Tuning a nanobody against a YgiT-type zinc finger protein

The target is a YgiT-type zinc finger domain-containing protein from Chloroflexota.

Target sequence: MKNCSFCQGAVESAHIEHVHRWQGRLYILRNVPVEVCNQCGEVYFTPQALKSMDAIVMGKEEPQEYREVPVYTL

Starting nanobody, numbered sequentially: QVQLQESGGGLVQAGGSLRLSCAASGNSFSYYATGWYRQAPGKEREFVAAIGSSGRTKYADSVKGRFTISRDNAKNTVYLQMNSLKPEDTAVYYCASGHPVYWGQGTQVTVSS

Every structure and binding effect here comes from computation rather than experiment.

All told, the A33Q/S53F/R56K variant is predicted to bind more strongly than the start and becomes the running best. The start cannot be placed reliably on the target. Now Q33 in CDR1 rests on target Y44, while in CDR2, K56 meets target F6 and C40. F53 lies against target H18, V43 and F45, a patch suited to an aromatic ring, and its backbone hydrogen-bonds to target E42.

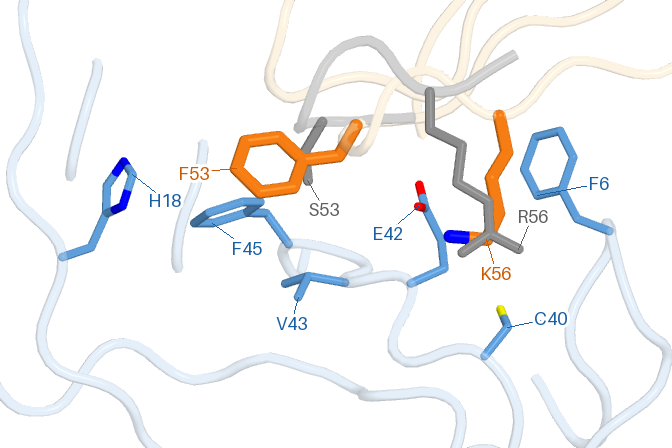
S53F and R56K near target F6, H18, C40, E42, V43 and F45, with old side chains gray, new ones orange and target residues blue. The close-ups each come from a single predicted structure, whose polar contacts are dashed; the text counts only contacts that most of the models share.

With G26S and H99Y, modelled binding is tighter, and both are kept. In CDR3, H99 only grazed target M1, whereas Y99 sits against target Y44. That aromatic contact is the likelier contributor, since CDR1 position 26 makes no lasting contact before or after.

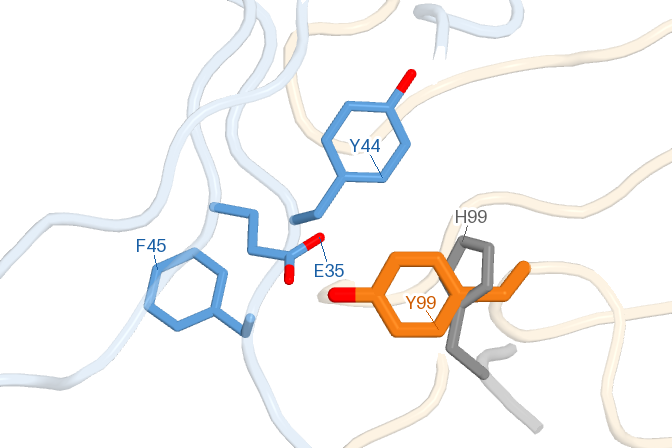
H99Y near target E35, Y44 and F45, with the old binder overlaid on the new pose.

Introduced into the running best, Y32F, G52M and K58L produce a large predicted loss and are dropped. F32 keeps the contact with target L50. In CDR2, M52 presses on target F6 and E42, which glycine only brushed, and L58 still meets F6 but loses lysine's hydrogen bond to the target S5 backbone. Binder Q33 and A50 lose F6, and K56 loses target C40, suggesting crowding.

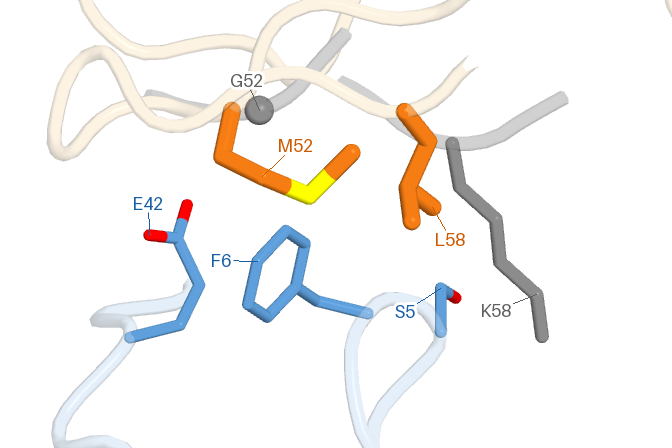
K58L and G52M beside target S5, F6 and E42.

In the S28H/Y31S/G52V variant, the computed hold is much weaker, so the running best stays. No reliable pose remains. In CDR1, S28 had hydrogen-bonded to target D54, while Y31 bonded to target H18 and H20 and lay against F45, L50 and M53. Serine probably cannot span that pocket, though either other edit could also hurt.

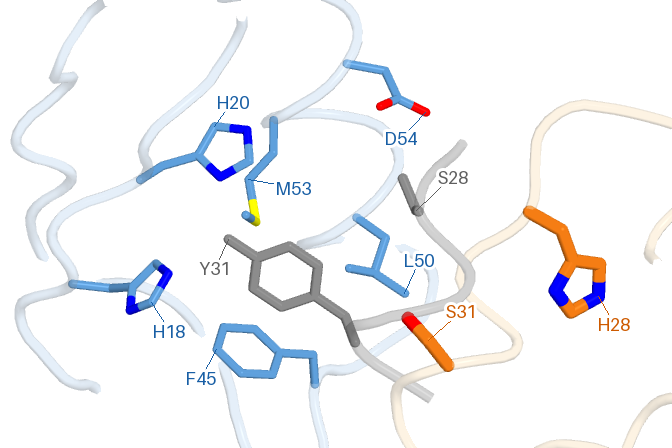
Y31S and S28H overlaid on the earlier pose, near target H18, H20, F45, L50, M53 and D54.

The Y31G/F53D variant is predicted to bind far more weakly and is discarded. G31 retains just a trace of contact with target F45. D53 keeps the backbone bond to target E42 but loses V43 and F45, and the binder shifts. Both edits strip side chains from a largely hydrophobic surface.

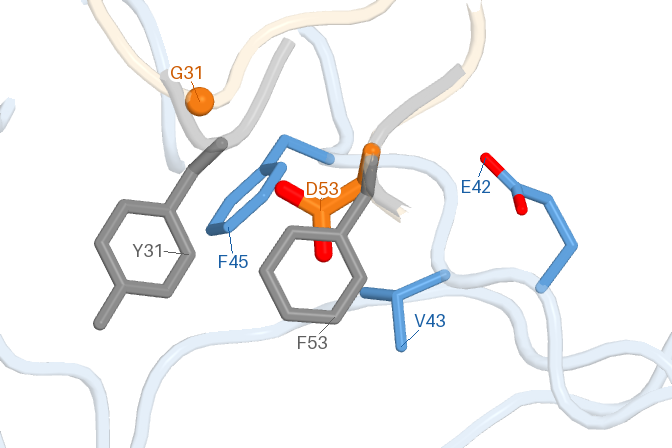
Y31G and F53D near target E42, V43 and F45, with the old binder overlaid on the new pose.

As for G98E with Y99K, modelled binding tightens, and both carry forward. In CDR3, E98 hydrogen-bonds to target S5, where glycine had no lasting contact. K99 trades target Y44 for a salt bridge with E35 and contact with P47, which binder P100 also reaches. The new polar pairings plausibly outweigh the lost ring contact.

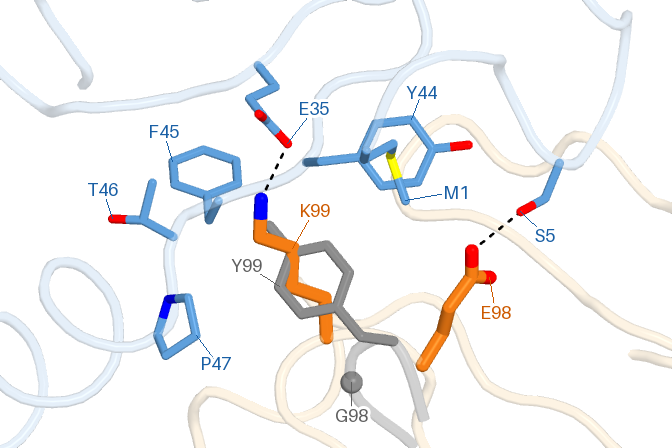
Y99K and G98E near target M1, S5, E35 and Y44 through P47, with the old binder overlaid on the new pose.

Adding Y31W and F53R produces a large predicted loss, and neither is kept. The binder no longer settles into a dependable pose. Tryptophan may be too wide for the pocket by target H18 and H20, and arginine brings charge to the hydrophobic V43/F45 patch.

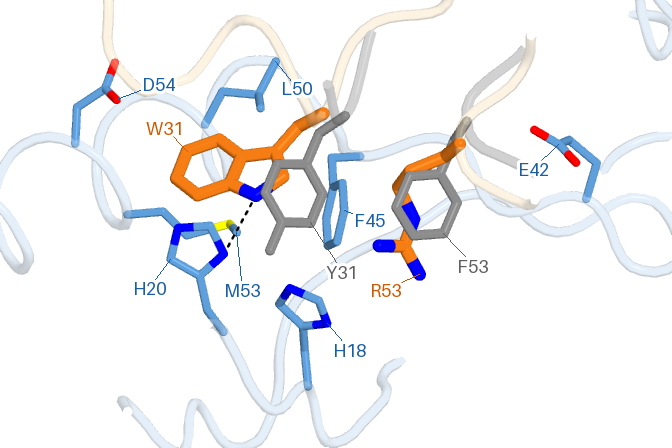
Y31W and F53R near target H18, H20, E42, F45, L50, M53 and D54.

In the Y31I/Q33A variant, the expected hold is much weaker, so both are dropped. I31 loses tyrosine's whole network, so hydrophobicity alone seems insufficient there. Q33 had touched target F6 and Y44 and hydrogen-bonded to E42 and the V43 backbone, but the short alanine only skims Y44.

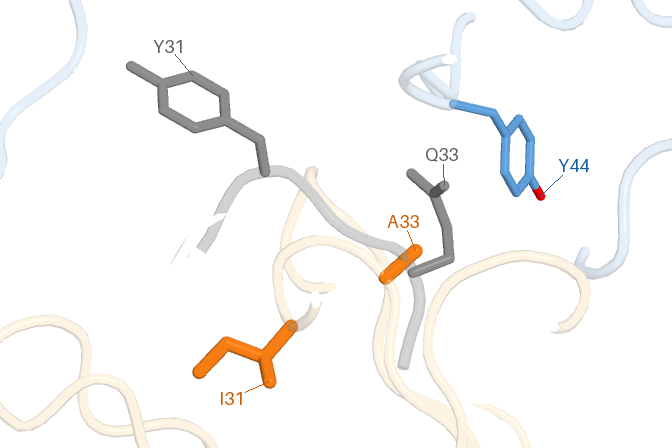
Y31I and Q33A near target Y44, with the old binder overlaid on the new pose.

Overall, Y31P with E98P is predicted to bind far more weakly and is set aside. Neither proline keeps a lasting contact, which costs the pocket around target H18 and H20 and the bond to target S5. The binder shifts, and its Q33 loses target F6 and the E42 bond. Proline offers neither reach nor a polar tip.

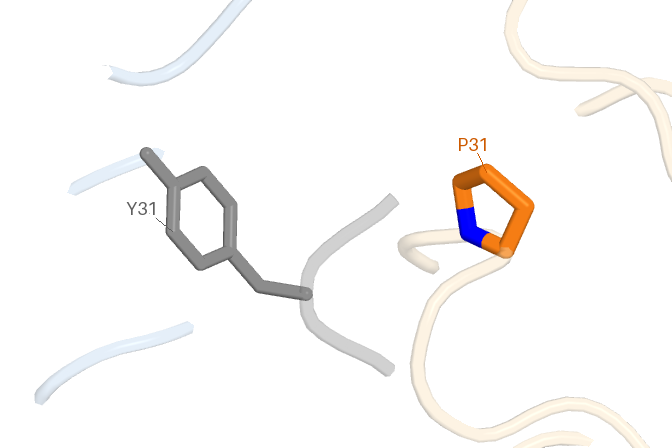
Y31P, with the old binder overlaid on the new pose and no target residue close enough to draw.

With I51V and F53I, modelled binding is looser, and the running best stands. CDR2 position 51 grazes target F6 either way, and I53 still meets target V43 and F45 and bonds to E42 through its backbone. Binder Y31 loses target L50, but the contacts do not clearly explain the decline.

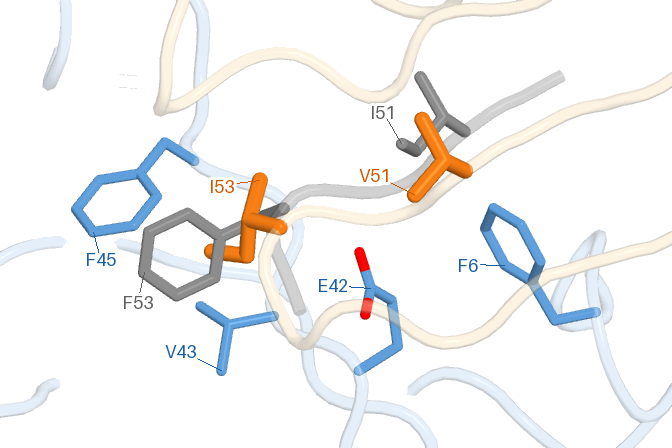
F53I and I51V near target F6, E42, V43 and F45.

Introduced together, N27S, Y31K and Y32I produce a predicted gain and join the running best. In CDR1, N27 only leaned on target W22, while S27 adds V57 and hydrogen bonds to H20 and D54. K31 reproduces tyrosine's contacts, presumably because its long hydrocarbon stem also ends in a hydrogen-bond donor. I32 keeps target L50. The bonds from S27 are an appealing explanation, though untested alone.

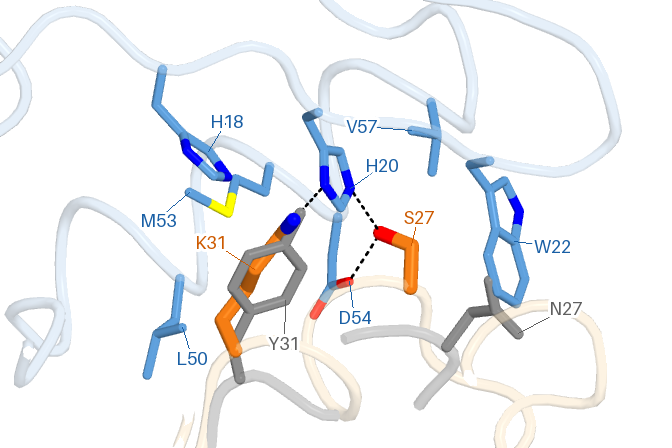
Y31K and N27S near target H18, H20, W22, L50, M53, D54 and V57.

In the G52D/S54V variant, the computed hold is much weaker, so neither edit stays. No trustworthy pose emerges. In CDR2, S54 had bonded to target E42 through both backbone and hydroxyl, and valine lacks that hydroxyl. Aspartate at 52 would add bulk and negative charge beside the same glutamate.

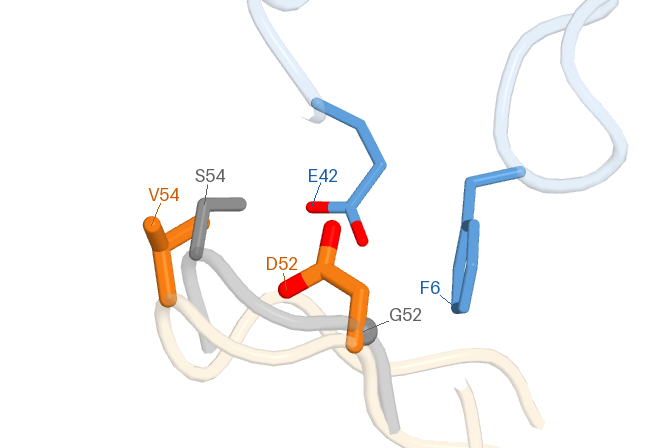
S54V and G52D overlaid on the earlier pose, near target F6 and E42.

The S28R/K99D variant is predicted to bind more weakly and is not kept. R28 forms a salt bridge with target D54, but serine's side-chain and backbone bonds to it go, as does the backbone bond from binder S27. K99, by now resting on target M1, gives way to an aspartate against target L50. The salt bridge may not repay the lost bonds.

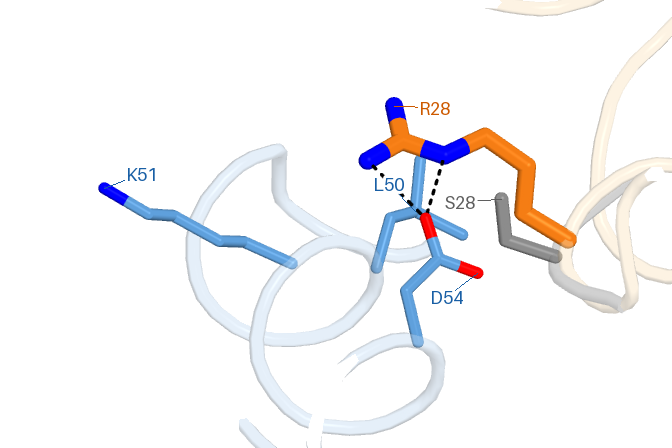
S28R near target L50, K51 and D54.

As for S26N with K58R, modelled binding is about the same, and the running best is retained. S26 had come to hydrogen-bond with target D54, whereas N26 only brushes W22 and D54. R58 matches lysine's contacts with target F6 and the S5 backbone, as suits another long, basic side chain.

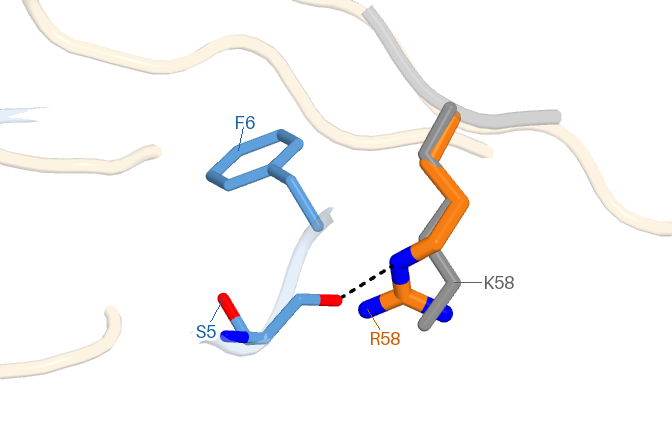
K58R beside target S5 and F6.

Adding S27F, K31T and K58V produces a large predicted loss, and all are dropped. The binder cannot be placed with confidence. Phenylalanine lacks serine's hydroxyl for the target H20/D54 site, threonine is probably too short for the H18/H20 pocket, and valine cannot supply lysine's bond to target S5.

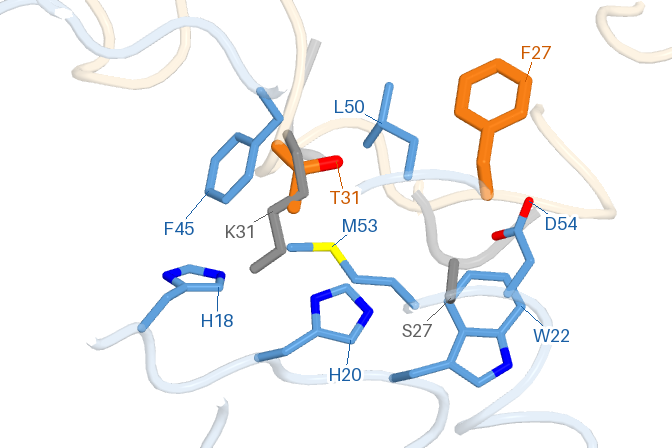
K31T and S27F near target H18, H20, W22, F45, L50, M53 and D54.

In the S28R/F53L/E98T variant, the expected hold is much weaker, so the running best stays. R28 again trades serine's bonds for a salt bridge with target D54. L53 keeps target F45 and the E42 bond but loses H18 and V43, and T98 loses target S5. Binder S27 and K31 both lose their bonds to target H20, so the damage appears widespread.

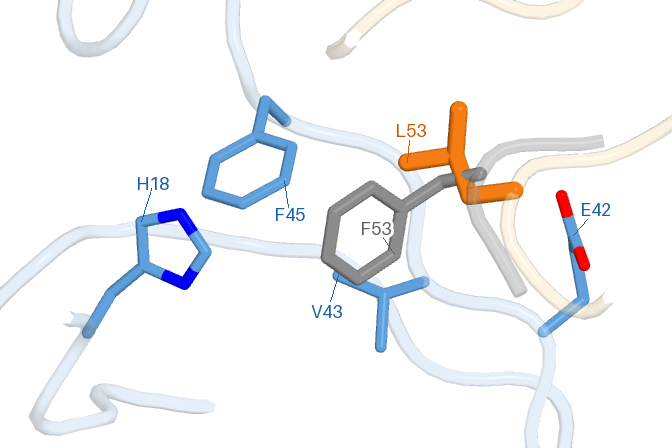
F53L near target H18, E42, V43 and F45.

The overall best is the N27S/Y31K/Y32I variant, predicted to bind far better than the start, with a confidently modelled interface. It also carries G26S, A33Q, S53F, R56K, G98E and H99K.

Final sequence: QVQLQESGGGLVQAGGSLRLSCAASSSSFSKIQTGWYRQAPGKEREFVAAIGFSGKTKYADSVKGRFTISRDNAKNTVYLQMNSLKPEDTAVYYCASEKPVYWGQGTQVTVSS

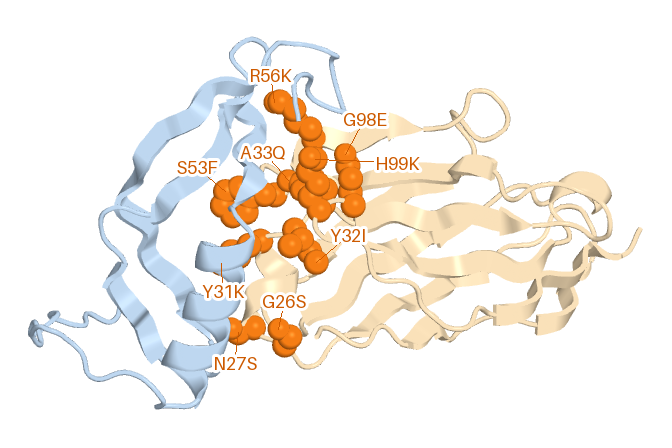
The final complex, with the target pale blue, the binder pale orange and side chains that differ from the start as orange spheres.

Because every variant combines edits, single-position preferences are inferences. In CDR1, the predictions favor serines at 27 and 28, bonding to target D54, and a long side chain with a polar tip at 31, lysine or tyrosine, reaching target H18 and H20 across F45, L50 and M53. Position 32 supplies a hydrophobic contact with target L50, and Q33 bonds to target E42 and V43.

In CDR2, they favor glycine at 52, phenylalanine at 53 against target H18, V43 and F45, and serine at 54 for target E42. Long, basic side chains at 56 and 58 suit the surface around target F6. In CDR3, they favor E98 for target S5, paired with K99, whose partner varies between models.

The changes to avoid, going by these predictions, are short, branched or very wide residues at 31, larger residues at 52, charged or aliphatic replacements for F53, aliphatic residues at 58, and arginine at 28 despite its salt bridge.